# Changing a minibinder one step at a time

The target is a secretion system C-terminal sorting domain-containing protein from unclassified Bacteroidota, possibly just one domain of it.

Target sequence: MHVFPNPASIAITINLQQHIPPQNTTLSIFSITGQLLLQQPLTNTKTEINISQLAKGIYILKLNSDDKVAVGRFVKE

Starting minibinder: SALERLRAKTIRALDVLTDKKPEEVRRKTFERVMAELEVVRDDLVAGATPAQRALVDSLVNGFRATMRGILEEVEAGNVEVLHIN

Here is the predicted structure of the unmutated complex.
Amino acid sequence: MHVFPNPASIAITINLQQHIPPQNTTLSIFSITGQLLLQQPLTNTKTEINISQLAKGIYILKLNSDDKVAVGRFVKE
Amino acid sequence: SALERLRAKTIRALDVLTDKKPEEVRRKTFERVMAELEVVRDDLVAGATPAQRALVDSLVNGFRATMRGILEEVEAGNVEVLHIN
Repeated sequence: MHVFPNPASIAITINLQQHIPPQNTTLSIFSITGQLLLQQPLTNTKTEINISQLAKGIYILKLNSDDKVAVGRFVKE
Repeated sequence: SALERLRAKTIRALDVLTDKKPEEVRRKTFERVMAELEVVRDDLVAGATPAQRALVDSLVNGFRATMRGILEEVEAGNVEVLHIN
């Protein structure tokens, strides 16, 4: 899984590359203090998320499915 | 600056959770990075006002709780930690 750009200003792109997400795959964005800021299903191998309204800072990305968790971070500028 | 060091340690802690390492190595490294973050926090608040200290402590405490929650989820089994770049 690749997340770009990082740092980002307007949007981030989540690329699962050759992976088709399972039907119950969820993307979450948290603040570094654990506040849930965005949550949506992932149904495509490439997804663009608008982050223009997020404050500058460090954010946690979490991808959950039945048997997998992916965790990452990005910097909003 | 102390703020830049704190930001760097925060990023380091997140990167440790996404690193492909044996579970014991990852936990040990995470605890070491969190201990280093506490030292940077102490340096940052040493000359701060009470209000500034309270804000920084709240952020660090919230971050620690969030990171431990993620680590526990990873360690509960059936969970792969994937690198995000």

All structures here are modelled, and their implications for binding are predictions that no experiment has tested.

## Step 1: p.His83Tyr and p.Ile84Phe

This variant gives predicted affinity parity with the starting design. In the binder's short strand, His83 only grazes target Met1, and tyrosine adds a similarly faint touch on His2. In the following loop, Phe84 rests on the same target residues as isoleucine: Met1, Val71 and Gly72. Binder Leu59 also gains contact with target Thr33. The larger rings seem to fit without adding much, and neither is kept.

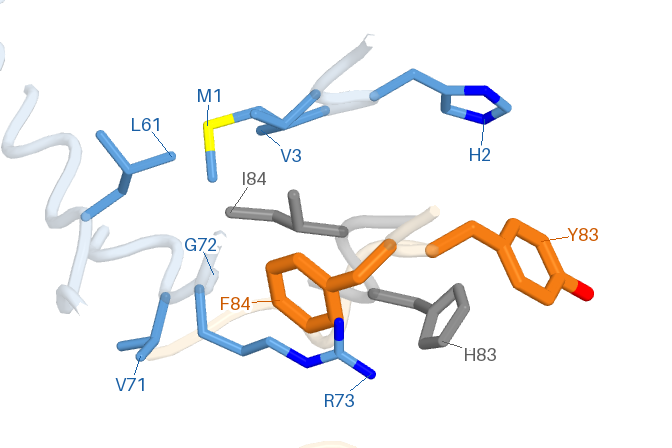
Close-up of p.Ile84Phe and p.His83Tyr with target Met1, His2, Val71 and Gly72, showing old side chains in gray, new ones in orange and target residues in blue. These views use one predicted model apiece and draw its polar contacts as dashes; the discussion ignores those that don't recur across predictions.

## Step 2: p.Asp15Leu and p.Leu82Val

If the binder takes on these changes, its engagement with the target will likely be impaired. Asp15, in the binder's first helix, forms a salt bridge with target Arg73, which uncharged leucine cannot do. Valine also shortens the strand side chain that lies against target Ala70. The variant has no reliable modelled placement, and either change could be responsible. Both are discarded.

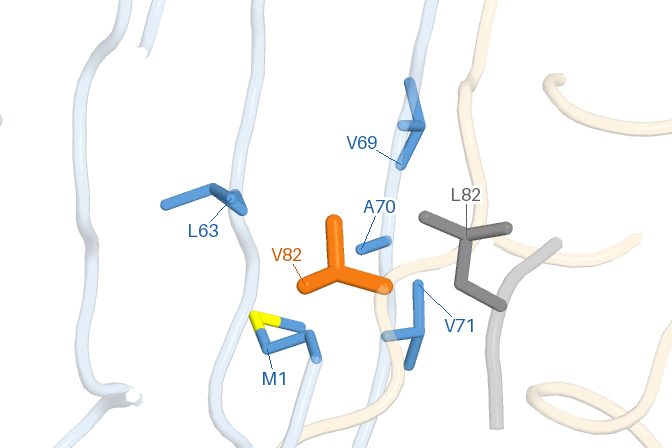
The p.Leu82Val change, overlaid on the earlier pose, with target Met1, Ala70 and Val71.

## Step 3: p.Phe63Tyr and p.Asn78Gln

Adding this pair should make binding weaker, so it is set aside. Phe63, in the binder's third helix, sits against Ile32 in a target loop, while binder loop residue Asn78 only brushes target Asp67 and Lys68. Tyrosine's hydroxyl may be awkward beside a nonpolar partner, but the variant's position on the target is too uncertain to confirm this.

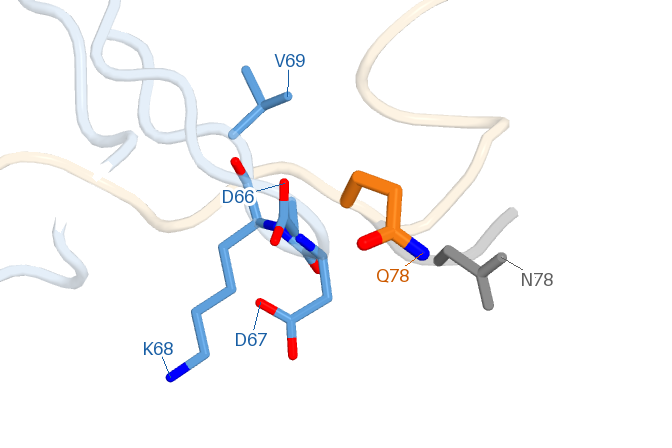
The p.Asn78Gln change, overlaid on the earlier pose, with target Asp67 and Lys68.

## Step 4: p.Thr10Glu and p.Asn85Trp

This variant is one to drop, as it is predicted to bind the target worse. Binder Thr10, in the first helix, leans on target Ile58, and the terminal Asn85 skims target Met1, His2 and Val3. No dependable complex emerges. A charge beside hydrophobic Ile58 could be costly, as could a bulky ring at the chain's end.

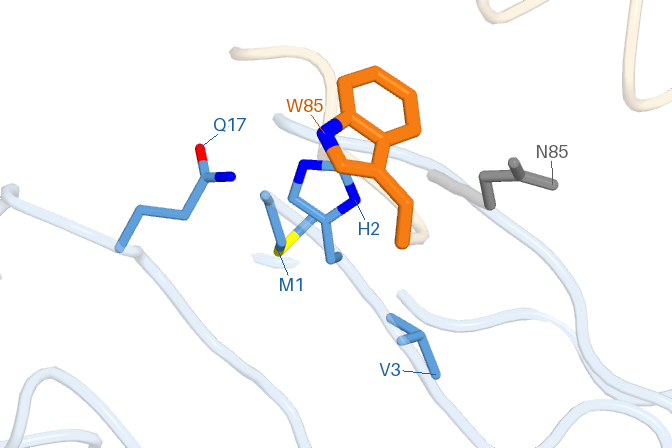
The p.Asn85Trp change, overlaid on the earlier pose, with target Met1, His2 and Val3.

## Step 5: p.Asn85Ile

The variant's affinity probably stays level with the best design so far. Where asparagine makes only glancing contacts, binder Ile85 settles against target His2 and forms a backbone hydrogen bond with target Val3. Extra contact at a chain end, which is often mobile, may be worth little. Asn85 stays.

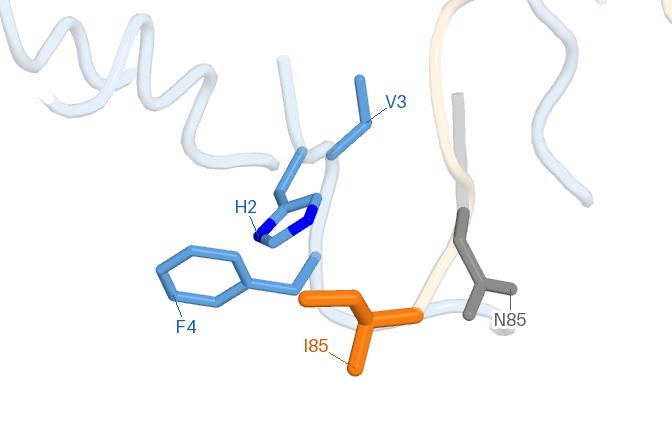
The p.Asn85Ile change with target His2, Val3 and Phe4.

## Step 6: p.His83Leu

The predicted result is affinity parity. Histidine at this binder strand position hardly reaches target Met1, and leucine merely grazes Met1 and Val71. Together with the tyrosine of step 1, this suggests that the side chain is too peripheral to matter much. His83 is retained.

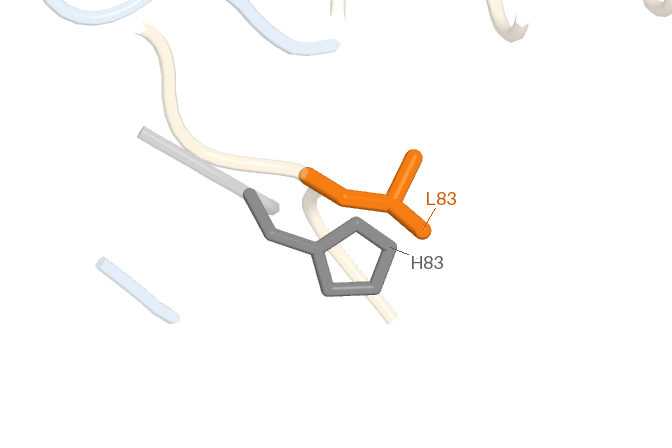
The p.His83Leu change, with no target residue near enough to be drawn.

## Step 7: p.Leu82Phe and p.Ile84Ser

With these changes, engagement with the target will likely be preserved. Binder Phe82 keeps leucine's contact with target Ala70 and extends to Met1. Binder Ser84 gives up isoleucine's packing on target Met1, Val71 and Gly72, instead touching Val3 and hydrogen bonding to the Arg73 backbone. Gains and losses may cancel, and the starting design is kept.

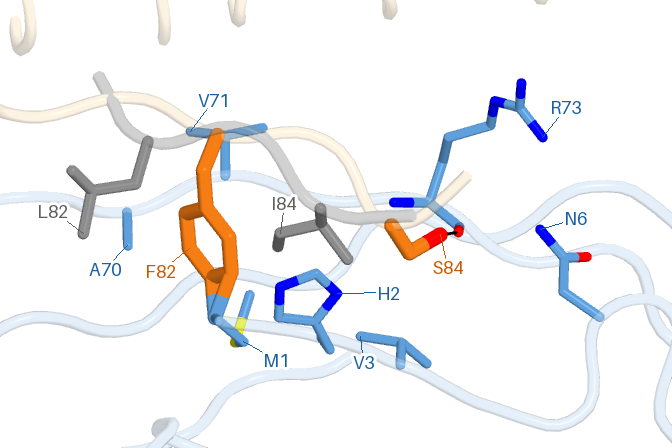
The p.Ile84Ser and p.Leu82Phe changes with target Met1, Val3, Ala70 and Arg73.

## Step 8: p.Leu59Ile and p.Glu73Arg

Adding these third-helix changes should weaken binding, and neither goes forward. Binder Leu59 has only marginal contact with target Thr33, but binder Glu73 forms a salt bridge with target Lys62. Arginine would replace that attraction with like charges. This is a plausible cause, though it is not isolated and the variant's docking is uncertain.

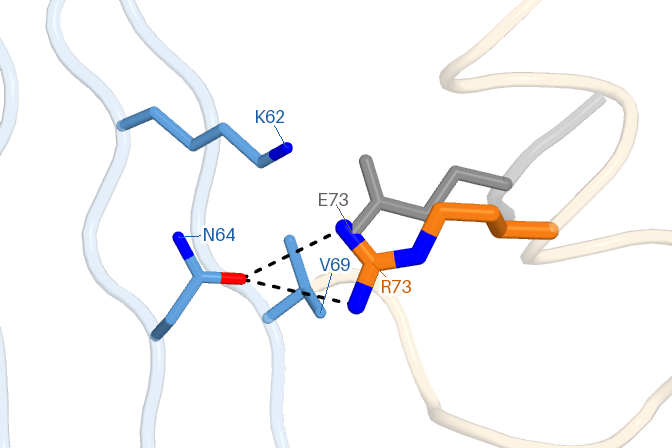
The p.Glu73Arg change with target Lys62, Asn64 and Val69.

## Step 9: p.Thr66Asp and p.Ile84Leu

This variant is dropped, since it is expected to bind worse and finds no convincing pose. From the third helix, binder Thr66 hydrogen bonds to the backbone of target Thr33 and Gly34 and nestles against Gly34. Aspartate lacks both its donor hydroxyl and its methyl group. Leucine reshapes the binder's contact with target Met1, Val71 and Gly72, but variants carrying phenylalanine or serine at position 84 held level, so suspicion falls mainly on Asp66.

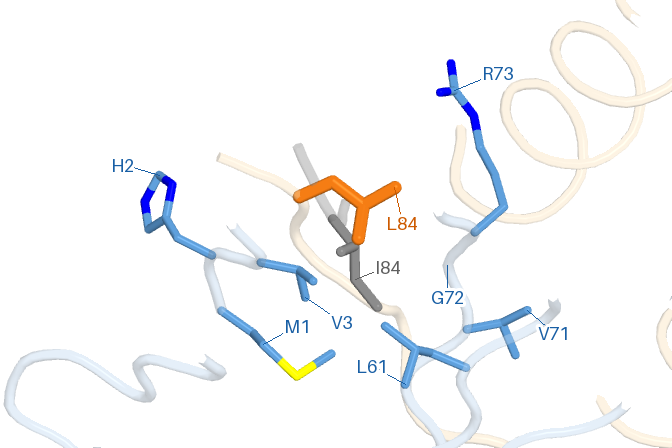
The p.Ile84Leu change, overlaid on the earlier pose, with target Met1, Val71 and Gly72.

## Step 10: p.Leu37Ile, p.Glu72Arg and p.Val79Thr

This variant's affinity probably rises above the best design so far, and all three changes are carried forward. Binder positions 37 and 72, in the second and third helices, have no lasting target contact before or after. In the loop, Thr79 touches target Val69 more lightly than valine does. Elsewhere, binder Arg7 gains packing on target Ile58, and binder Leu59 on target Ile32. A subtle repositioning may help, but the changed residues' own contacts do not explain the gain.

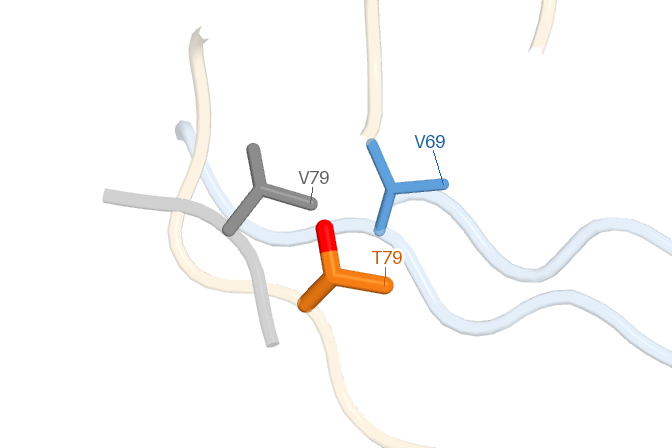
The p.Val79Thr change with target Val69, the old binder overlaid on the new pose.

## Step 11: p.Asp15Glu

This change gives a predicted affinity loss and is not adopted. Binder Asp15 pairs with target Arg73, and glutamate offers the same charge one methylene farther out. Yet the variant cannot be placed on the target with confidence. In this design, the reach of the side chain appears to matter as well as its charge.

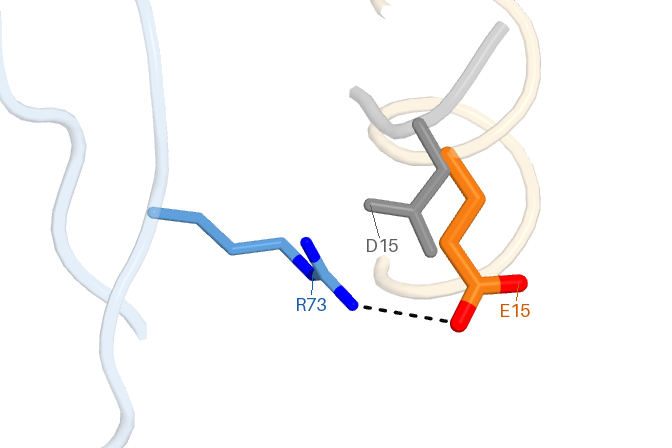
The p.Asp15Glu change with target Arg73.

## Step 12: p.Phe63Tyr and p.Leu82Phe

If the binder takes on this pair, engagement will likely suffer. Binder Tyr63 keeps the contact with target Ile32 and adds Thr33, while Phe82 covers the same target residues that leucine now does: Met1, Ala70, Val71 and Gly72. However, binder Thr66 loses its hydrogen bond to the target Thr33 backbone, and binder Thr18 and Leu59 come away from target Val71 and Ile32, respectively. Tyrosine, present in step 3 too, may disturb the fit against the target loop, although it is never tested alone. Both changes are rejected.

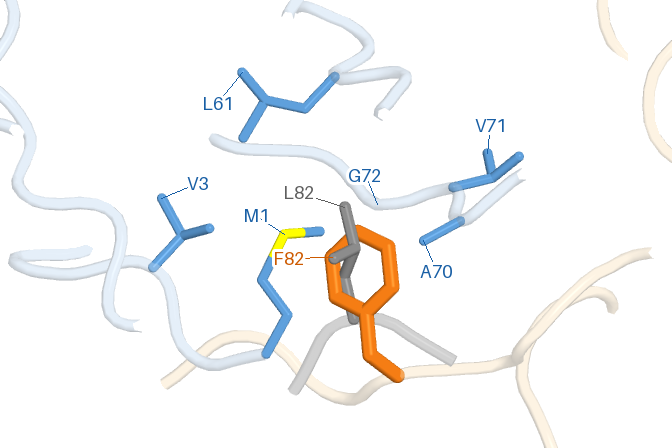
The p.Leu82Phe change with target Met1, Ala70, Val71 and Gly72.

## Step 13: p.Ile11Leu

Adding this change should leave binding about the same. In the first helix, binder Leu11 keeps isoleucine's contact with target Ile58 and also reaches Arg73, while binder Leu59 loses contact with target Ile32. Either hydrophobic isomer seems to suit Ile58, and the change is not taken up here.

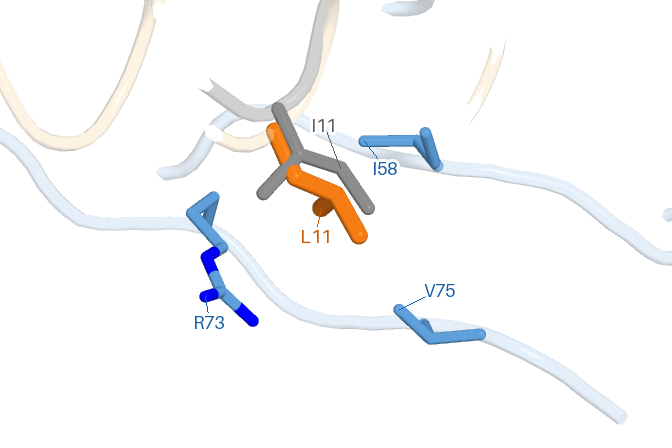
The p.Ile11Leu change with target Ile58, Arg73 and Val75.

## Step 14: p.Phe63Ile

This variant is a keeper, predicted to bind the target better. Binder Ile63 lies against target Ile32, as phenylalanine does. Nearby, binder Thr66 gains both packing on Ile32 and a hydrogen bond to its backbone, although binder Leu59 and Met67 lose their respective contacts with target Ile32 and Ile60. The smaller nonpolar side chain may let the target loop settle closer to Thr66, which also fits the poorer predictions with bulkier tyrosine.

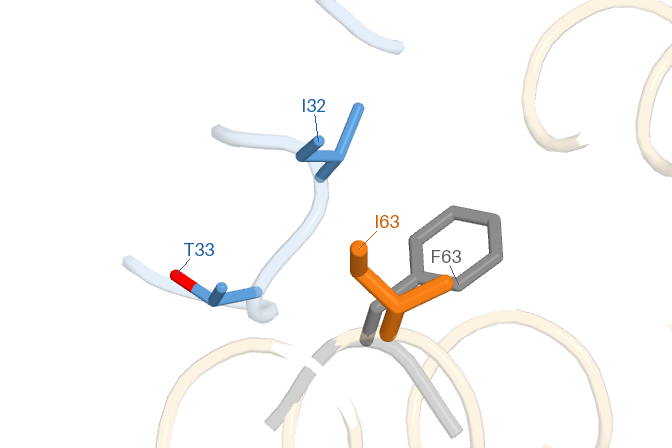
The p.Phe63Ile change with target Ile32 and Thr33.

## Step 15: p.Ala76Gly and p.Leu82Arg

Affinity probably climbs above the best design so far, and both changes are retained. Binder loop position 76 makes no consistent target contact with either residue. Binder Leu82 by now packs on target Met1, Val3, Leu61, Ala70, Val71 and Gly72, with a backbone hydrogen bond to Val71, whereas arginine only skims Met1, Val71 and Gly72. These thinner contacts do not account for the improvement. Glycine might ease the turn leading into the strand, but its effect is not separated from arginine's.

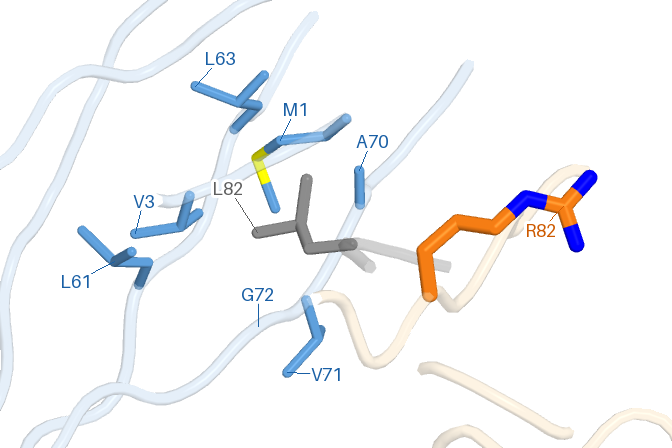
The p.Leu82Arg change with target Met1, Ala70, Val71 and Gly72.

## Step 16: p.Asp15Trp, p.Gly62Ala and p.Thr79Val

This variant shows a large predicted affinity loss and is discarded. Binder Trp15 lies against target Arg73 but gives up aspartate's salt bridge. In the third helix, Ala62 presses on target Thr33, which glycine only brushes, and Val79 contacts target Val69 as threonine does. Binder Glu80 gains a salt bridge with target Lys68, while binder Thr10 leaves target Ile58. Losing the acid near Arg73 or crowding the target loop could each contribute.

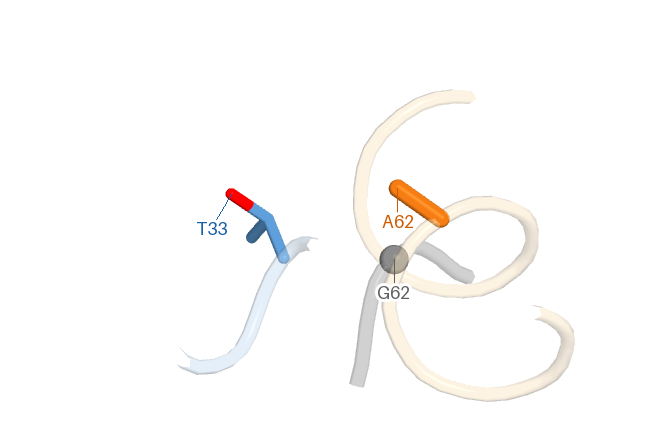
The p.Gly62Ala change with target Thr33.

## Step 17: p.Asp15Glu and p.Arg82Leu

With this pair, engagement will likely be impaired, so neither change is kept. Binder Glu15 packs on target Arg73 without aspartate's salt bridge, and that arginine instead forms a salt bridge with binder Asp19 and a hydrogen bond with binder Thr18. Leu82 restores broad packing on target Met1, Leu61 and Ala70 through Gly72, along with the backbone bond to Val71. The contacts look richer, so they offer no clear reason for the decline.

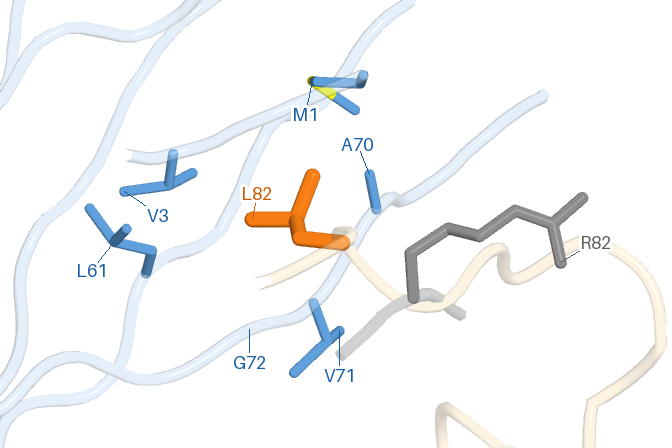
The p.Arg82Leu change with target Met1, Leu61, Ala70, Val71 and Gly72.

## Step 18: p.Ile11Leu and p.Asp15Glu

Adding these together should make binding tighter, and both are carried forward. Binder Leu11 extends from target Ile58 to Val75. Glu15 again trades the salt bridge for packing on target Arg73, which bonds with binder Asp19 and Thr18. Thr18 also gains contact with target Gly72, while binder Thr10 loses target Ile58.

In earlier designs, Leu11 alone was predicted to be neutral and Glu15 alone harmful. The Arg73 arrangement also appears in step 17, so it cannot be the whole explanation. These neighbors, one helical turn apart, may work jointly or depend on the changes kept in steps 14 and 15.

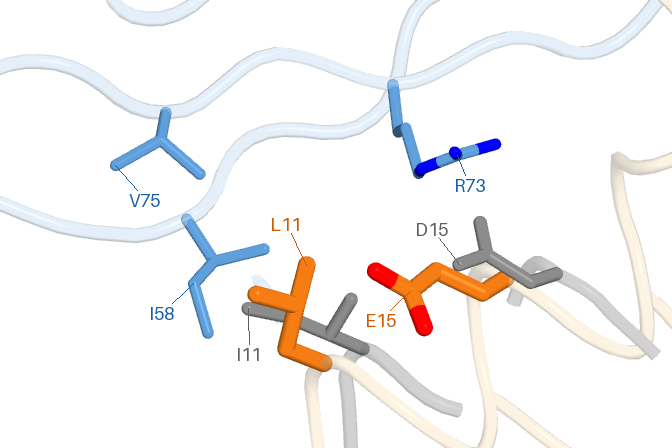
The p.Ile11Leu and p.Asp15Glu changes with target Ile58, Arg73 and Val75.

## Step 19: p.Leu14Gln

This variant is dropped, as it is predicted to bind far worse. Binder Leu14, in the first helix, packs on target Ile60 and Arg73. With glutamine, no trustworthy complex is found. A polar amide probably cannot replace leucine against this largely hydrophobic strand surface, and since the change comes alone, the loss can be assigned to this position.

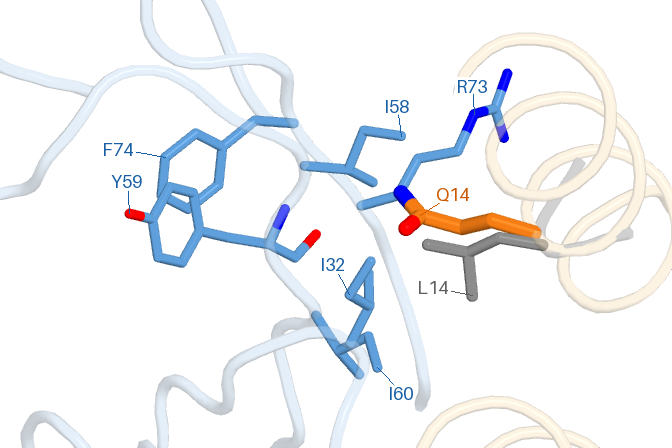
The p.Leu14Gln change, overlaid on the earlier pose, with target Ile58, Ile60 and Arg73.

## The resulting design

The best design overall comes from step 18. It has a confidently modelled interface and is predicted to bind far better than the start. It carries p.Ile11Leu, p.Asp15Glu, p.Leu37Ile, p.Phe63Ile, p.Glu72Arg, p.Ala76Gly, p.Val79Thr and p.Leu82Arg.

Final sequence: SALERLRAKTLRALEVLTDKKPEEVRRKTFERVMAEIEVVRDDLVAGATPAQRALVDSLVNGIRATMRGILREVEGGNTEVRHIN

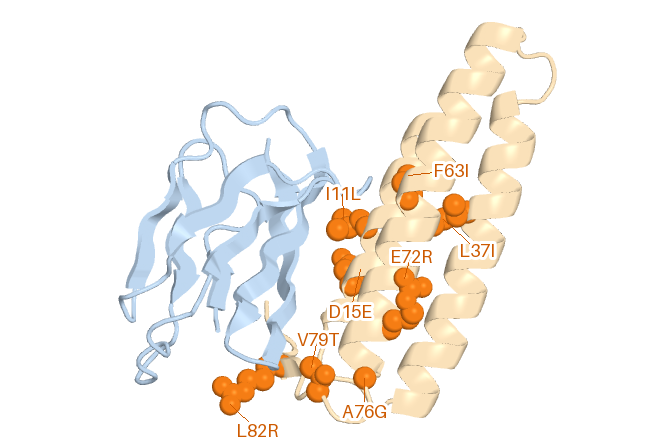
The whole final complex, with the target in pale blue, the binder in pale orange and side chains that differ from the start as orange spheres.

## What this target asks of a binder

The predictions favor aliphatic side chains over the target's strands, with binder Leu11 on Ile58 and Val75, and binder Leu14 and Ile70 on Ile60. At the target loop from Ile32 to Gly34, they favor isoleucine over an aromatic ring at binder position 63, beside a Thr66 that hydrogen bonds to the loop's backbone.

The target's positive residues are best met with acids. Binder Glu73 pairs with target Lys62, while target Arg73 is held by binder Asp19, Thr18 and Glu15, the last favored only alongside Leu11. In the final model, binder Glu80 and Arg82 form backbone hydrogen bonds with target Val69 and Val71, respectively. Extra side-chain packing at binder positions 82 to 85 brings no evident predicted benefit.

The clearest thing to avoid is a polar residue such as glutamine in place of binder Leu14. On evidence from combined changes, the predictions also disfavor a hydrophobic residue at binder position 15, tyrosine at 63, aspartate at 66 and a positive charge facing target Lys62.